The target was a transcriptional regulator from Bacteroidota, possibly a single domain of it: MEKDTTIAEEVLCKSRILAIKDTSDILCGKWKIFILGTLLVTGKMRFMELLHTIDGIGKKMLSKELHDLELNGLIHRTEIKTKPITVEYQLSKQGKTLSKLIEEMITWGSQYRKDLLNLHEKKMNTEI

The starting design was a 64-residue minibinder: SSSSSSSVEAKLRLLRRWLALAFALMLAREAARGDGPPSEEEIEREARRAFDRVRRVVERRAAQ

The predicted pose of the binder on its target:
């Protein structure tokens, strides 16, 4: 019983570590949040539209990032049978859920920074 | 549907928040690697340029 509980705790710990790592890989990718934010506000975009909209990204890097985002289920890649074939990208439903995470980070960070600045202001007033 | 001006402003506000996160994380990665970070002025300029490029697409599509 105690052995089984310990094994379950170890599995849950590894699961949390991997979940946080996967999230960090999305957030800390140089271009991923930039691409996702662009698609969130523009909707569907073609590869060359994204390339021209996102300043400084190269074709090879954009292709790699879009592939990674598709594999992670954060965007949809749709082929439209035009001549030549048109490929469009857009956020998936899952990709849109990142908005809540971003809002929570901003909310917490803003309050933390406000509290930190108030602490420093209080110390300055006390030293006067 | 809401007016196009109100919808554009909501999208741009959302875009500012996402871009702020993107650039903040970029800074954190560079600091963690020991590469001296770019100046705050350079980062703000890059963020402004990135925002303006996406804003123009949003505004253009809203006008169609």

The binder met the target with two helices. The first lay across a largely hydrophobic surface that included target Leu27, Ile33, Phe34, Leu40, Ile102 and Ile106. The second ran along a more polar stretch formed by target Thr38, Thr42, Glu49, Thr53 and Asp55. All structures and all effects on binding were computed predictions, not measurements.

The first design, A24G/R53K, placed above the starting design in predicted binding. Binder Lys53 kept one of the arginine's backbone hydrogen bonds, to target His52, and added a salt bridge with target Asp55. Position 24 had no steady target contact in either form, so the salt bridge was the likelier cause, although neither swap was tested alone. Both were carried forward.

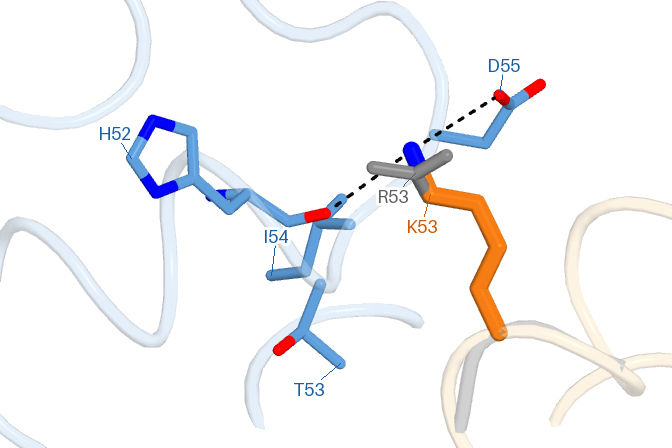
R53K beside target His52, Thr53 and Asp55, with the old side chain in gray, the new one in orange and target residues in blue. In every panel, a dashed line is a polar contact in that particular model; the text goes by what most predictions agree on, which may be fewer bonds.

With W18F/E44V, the binder's modelled hold on the target was about that of the best design so far, and the swaps were not kept. Binder Phe18 retained most of the tryptophan's partners, including target Leu36, Leu40 and Ile102, and exchanged Leu98 for Ile33. A smaller aromatic ring apparently sufficed. Binder position 44 stayed out of the interface.

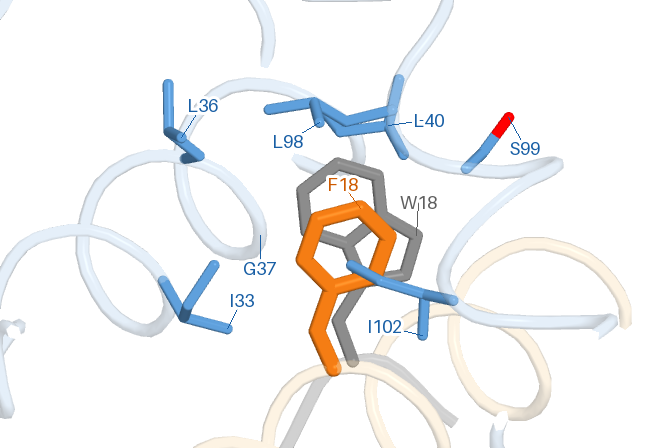
W18F among target Ile33, Leu36, Leu40, Leu98 and Ile102.

The prediction for R49E/A50E was much weaker binding, and the pair was discarded. Binder Arg49 had formed a salt bridge with target Asp55, and binder Ala50 had rested against target Phe34. Both glutamates now placed negative charge near Asp55. Repulsion probably outweighed the new hydrogen bonds from binder Glu50 to the backbone of target Ile54 and Asp55.

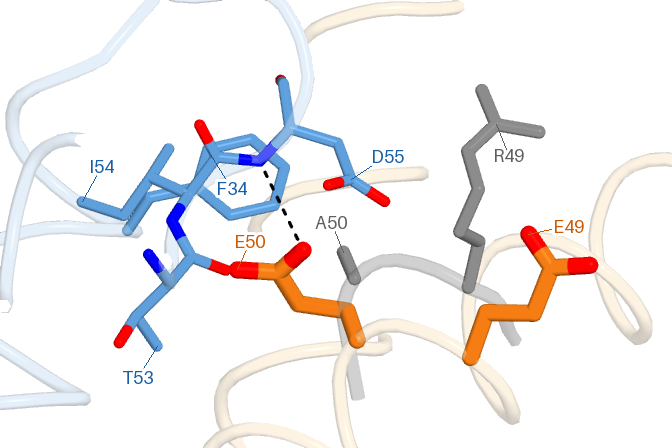
R49E/A50E near target Phe34, Thr53, Ile54 and Asp55.

Introducing A50S/V57I into the best design so far sharply lowered computed binding. Binder Ser50 lost the alanine's contact with target Phe34 and only grazed Thr53 and Asp55. Binder Ile57 stayed on target Thr42 but traded Thr53 for Met45. Either a hydroxyl at a nonpolar contact or extra bulk at position 57 could have unsettled the second helix.

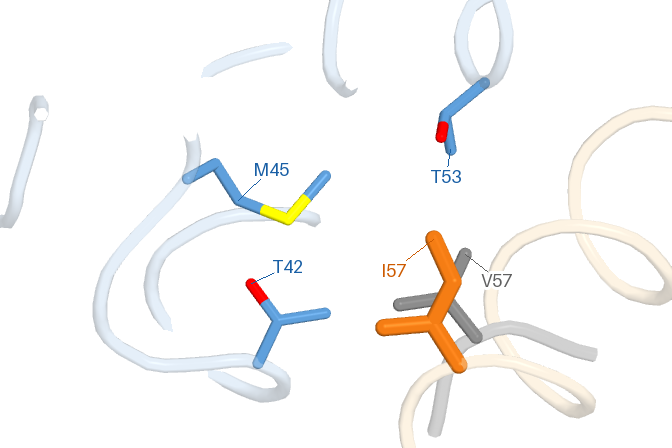
V57I beside target Thr42, Met45 and Thr53.

Relative to the best design so far, K11A/L21A did not appreciably alter the predicted association and was not adopted. Binder Ala11 scarcely reached target Val41, on which the lysine had rested. Binder Ala21 kept target Ile102 but lost Ile33 and Met105. Neither long side chain seemed essential, although new contacts, such as binder Trp18 with target Ile33, may have compensated.

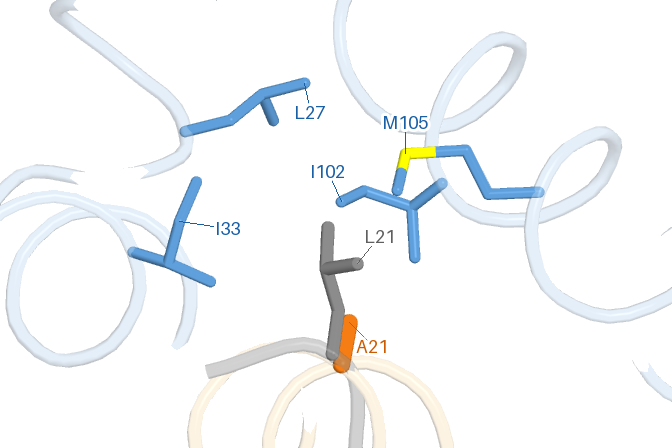
L21A facing target Leu27, Ile33, Ile102 and Met105.

Next came L21Y/V57Q, which worsened predicted binding. Binder Tyr21 reached more target residues than leucine had and hydrogen-bonded to the backbone of target Leu27, while binder Gln57 exchanged target Thr53 for Met45. Nearby, binder Leu25 left target Leu27, and binder Arg29 lost its hydrogen bond to target Cys28. The ring may have displaced its neighbors, but its effect could not be separated from the glutamine's.

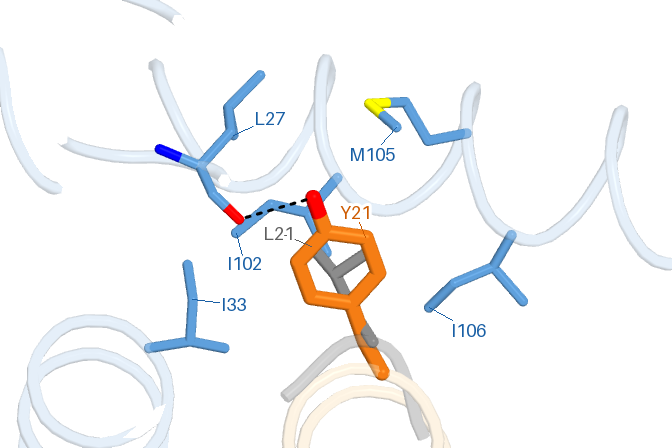
L21Y with target Leu27, Ile33, Ile102, Met105 and Ile106.

The single swap L14E ranked above the best design so far in computed binding and was carried forward. Binder Glu14 still lay against target Leu40, as the leucine had, and added a hydrogen bond to target Ser99. This edge of the hydrophobic surface appeared to suit a side chain with a nonpolar stem and a polar tip.

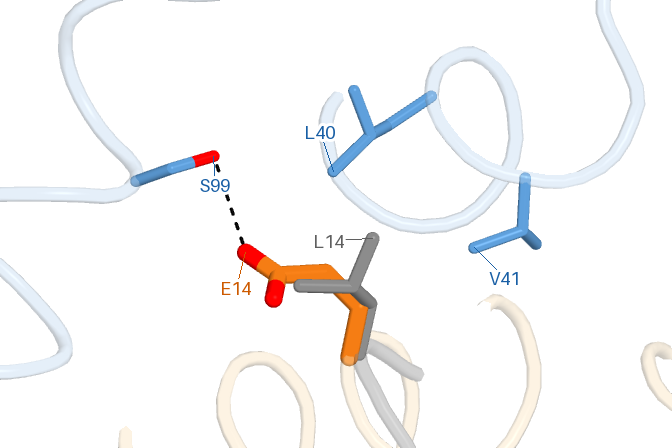
L14E beside target Leu40, Val41 and Ser99.

With L21V/R29E, the predicted hold on the target tightened, and both swaps were kept. Binder Val21 touched target Ile33 and Ile106 as well as Ile102 and Met105. Binder Glu29 gave up the arginine's hydrogen bond to the backbone of target Cys28 but remained against Lys30, and binder Met26 gained target Trp31 and Phe34. A closer hydrophobic fit, a more favorable charge beside the target lysine, or both could have been responsible.

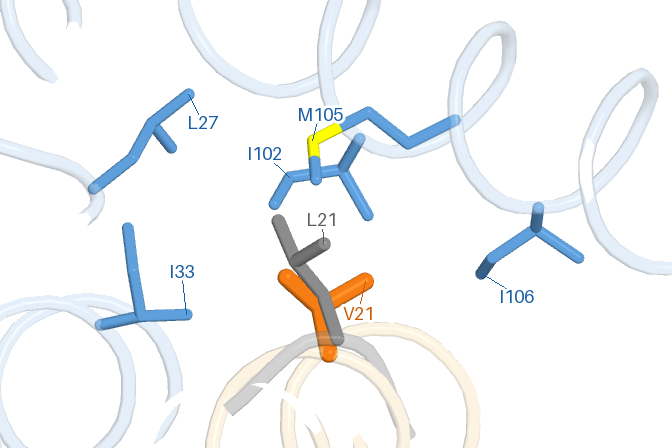
L21V among target Leu27, Ile33, Ile102, Met105 and Ile106.

L15F was predicted to leave binding about unchanged and was not retained. Binder Leu15 had touched only target Val41, whereas the phenylalanine also reached Phe34, Gly37 and Thr38. Losses elsewhere may have cancelled that gain, since binder Met26 left target Trp31 and Phe34, and binder Val54 left target Thr38.

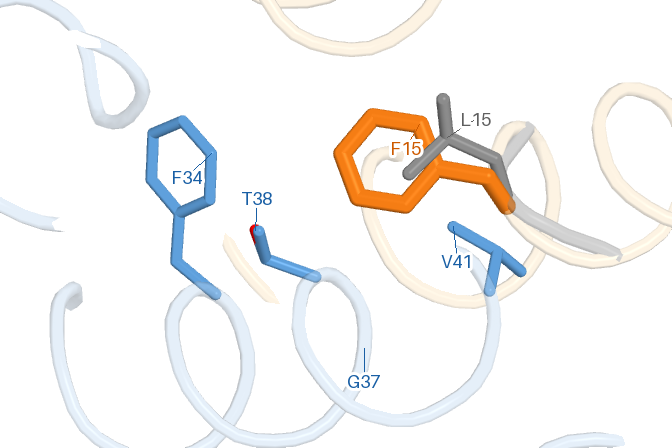
L15F next to target Phe34, Gly37, Thr38 and Val41.

Introducing K53S/V54H greatly lowered expected binding, and the binder could no longer be placed reliably on the target. Binder Lys53 had engaged target His52 and Asp55, and binder Val54 had sat against target Thr38 and Thr53. Serine could not supply the salt bridge, and histidine may have been too large for the valine's space, but both explanations rested on the earlier structure.

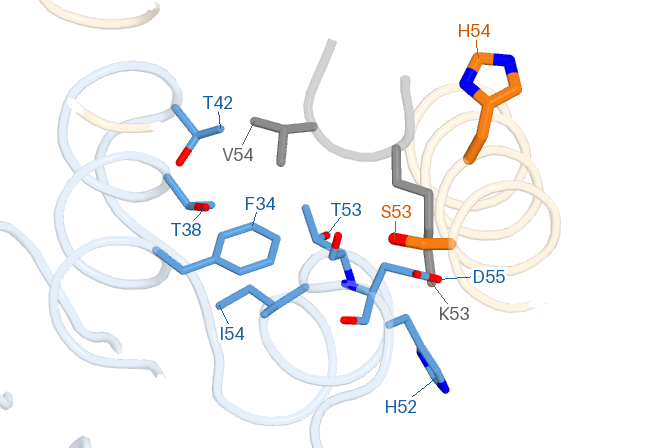
K53S/V54H laid onto the earlier design's pose, near target Thr38, His52, Thr53 and Asp55.

Compared with the best design so far, S6A/R48E made little difference to the modelled association and was set aside. Neither binder position had a steady target contact before or after. Even a charge reversal was tolerated at position 48, presumably because it lay outside the interface, unlike its neighbor Arg49.

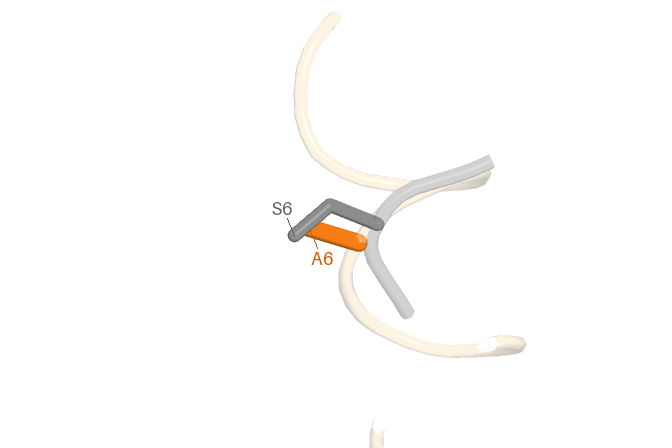
S6A, with no target residue close enough to be drawn.

The next design carried V21W/V54L, which made predicted binding far worse. Binder Trp21 kept the valine's partners and hydrogen-bonded to the backbone of target Leu27, and binder Leu54 still met target Thr38 and Thr53. However, binder Leu25 lost target Leu27, as it had alongside binder Tyr21. Both swaps added bulk at existing contacts, suggesting crowding at one or both.

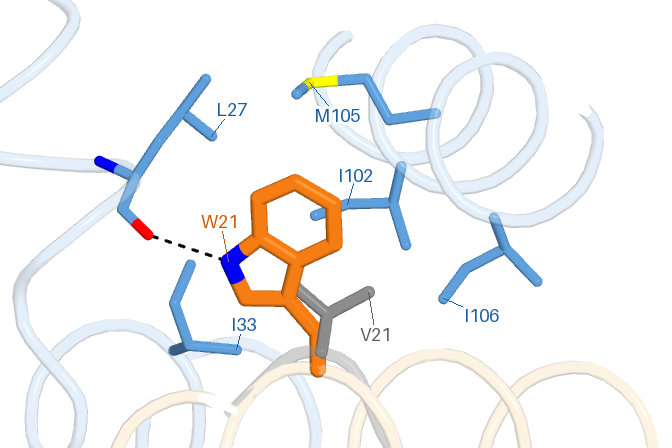
V21W facing target Leu27, Ile33, Ile102, Met105 and Ile106.

In computed binding, F51Y came out roughly level with the best design so far, which remained in place. Neither ring at binder position 51 made steady contact with the target, so the added hydroxyl had no evident partner there. Binder Met26 lost target Trp31 and Phe34 at no apparent cost.

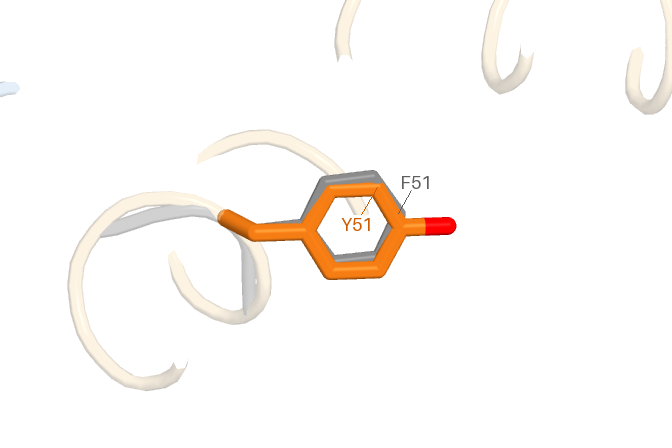
F51Y, with no target residue near enough to be shown.

With L25I/R49P, the binder's modelled hold loosened. Binder Leu25 had fitted against target Leu27 and Ile33, which the isoleucine only brushed. Binder Pro49 lost the salt bridge with target Asp55 and, lacking a backbone amide hydrogen, may also have disturbed the second helix. Either swap could have accounted for the decline.

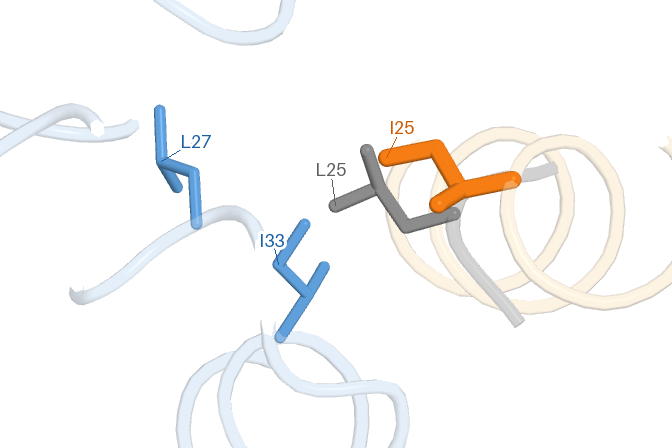
L25I beside target Leu27 and Ile33.

A22E/L25A was predicted to weaken binding severely, and no dependable bound arrangement emerged. In the best design so far, binder Ala22 lay against target Ile33 and Phe34, and binder Leu25 against target Leu27 and Ile33. The pair probably forced a larger, charged group into a tight hydrophobic spot while removing nonpolar contact one helical turn away.

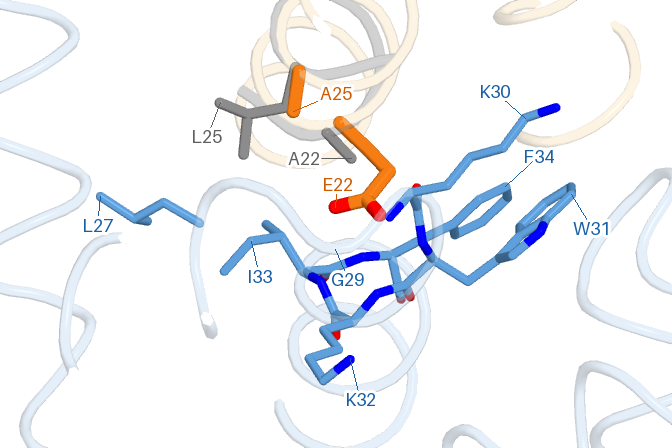
A22E/L25A laid onto the earlier design's pose, near target Leu27, Lys30, Ile33 and Phe34.

Introducing R17L/R49I left predicted binding essentially intact, and the swaps were not taken up. Binder Leu17 still touched target Ile106 and binder Ile49 still touched target Asp55, but the arginines' salt bridges with target Glu103 and Asp55 were gone. Those bridges therefore seemed dispensable, so the earlier declines with glutamate or proline at position 49 probably involved more than a missing bridge.

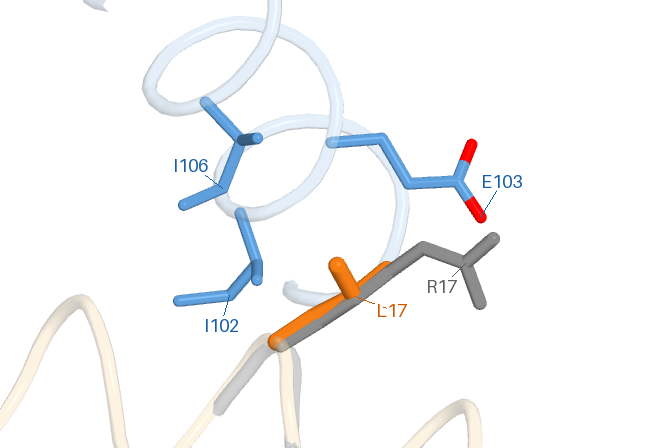
R17L near target Ile102, Glu103 and Ile106.

Relative to the best design so far, A20Q left the computed association much the same and was not kept. Binder Ala20 had no steady target contact, and the longer glutamine only just reached target Ile106. The position appeared too peripheral for this swap to matter.

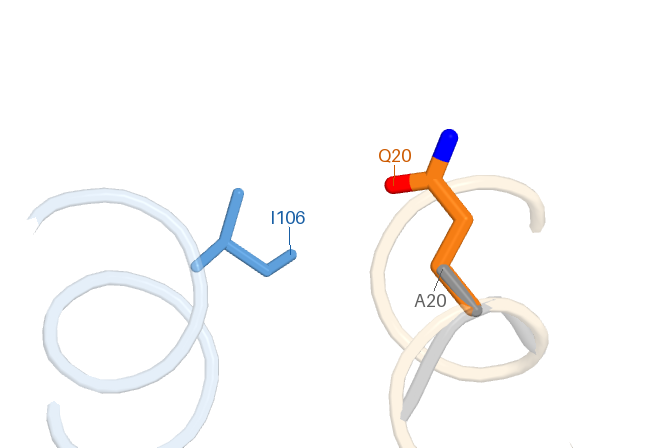
A20Q with target Ile106.

Another design combined E14K/R17H, which had little effect on predicted binding and was not adopted. Binder Lys14 rested on target Leu40 as the glutamate had. Binder His17 replaced the salt bridge to target Glu103 with a hydrogen bond and stayed against Ile106. The tolerance of lysine suggested that position 14 did not specifically need a negative charge.

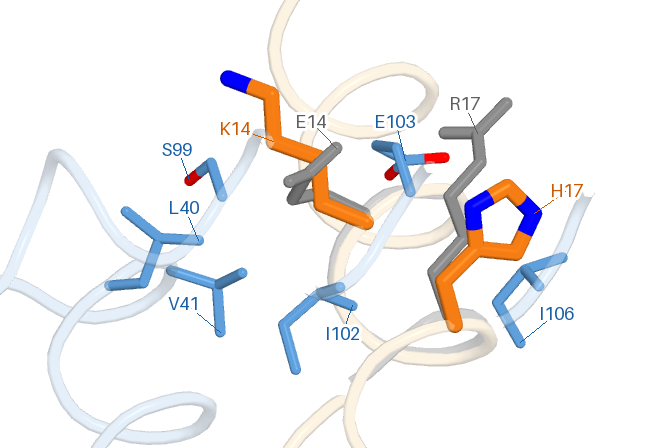
E14K/R17H beside target Leu40, Ser99, Glu103 and Ile106.

L25P/E30G fell below the best design so far in predicted binding. Binder Pro25 lost target Ile33 and barely reached Leu27, while binder Gly30 gave up a marginal contact with target Lys30. Beyond the loss of leucine's hydrophobic contacts, proline and glycine are both poor helix formers and may have destabilized the first helix.

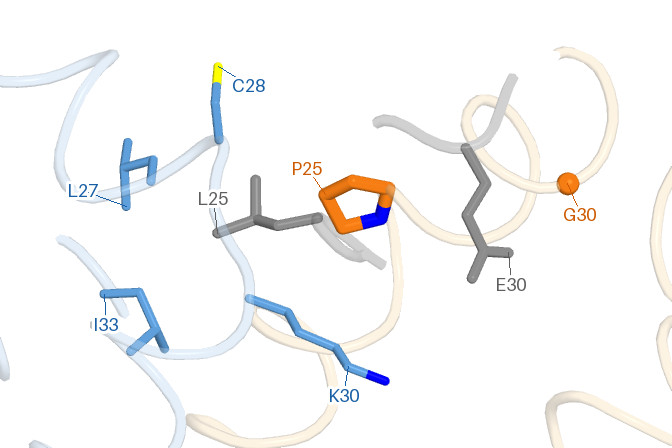
L25P/E30G near target Leu27, Cys28, Lys30 and Ile33.

The best design overall carried L14E/L21V/A24G/R29E/R53K, had a confidently modelled interface, and was predicted to bind far better than the starting design: SSSSSSSVEAKLRELRRWLAVAFGLMLAEEAARGDGPPSEEEIEREARRAFDKVRRVVERRAAQ

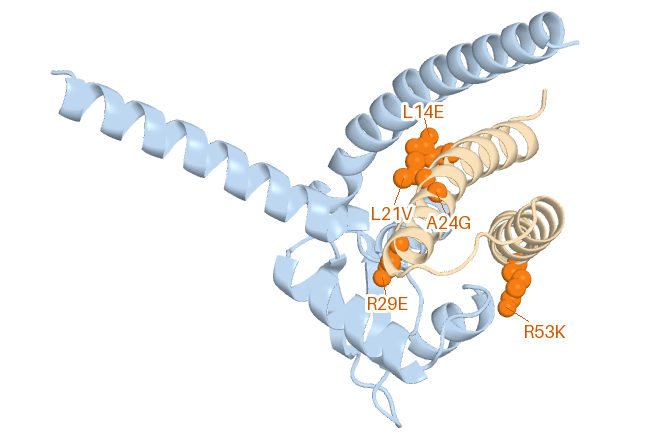
The whole final complex, with the target in pale blue, the binder in pale orange and side chains that differ from the start as orange spheres.

Taken together, the predictions favored a first helix that met the target's hydrophobic surface with closely fitting side chains: an aromatic ring at binder position 18, a compact aliphatic residue at 21, alanine at 22 and leucine at 25. Every design that replaced binder Leu25 fared worse, though each carried a second swap. At binder position 14, a long polar side chain resting on target Leu40 was favored. Glutamate there gave the only gain traced to a single swap, although its hydrogen bond to target Ser99 did not persist in the final model.

On the binder's second helix, the predictions favored alanine at 50 against target Phe34, lysine at 53 paired with target Asp55, and valines at 54 and 57 against the target's threonines. Binder Arg61 formed a salt bridge with target Glu49 but was never varied, whereas the salt bridges from binder positions 17 and 49 could be spared. Judging from paired swaps, the predictions disfavored acidic residues near target Asp55, polar or charged replacements for binder Ala22 and Ala50, large rings at 21, added bulk at 54 or 57, and proline within either helix.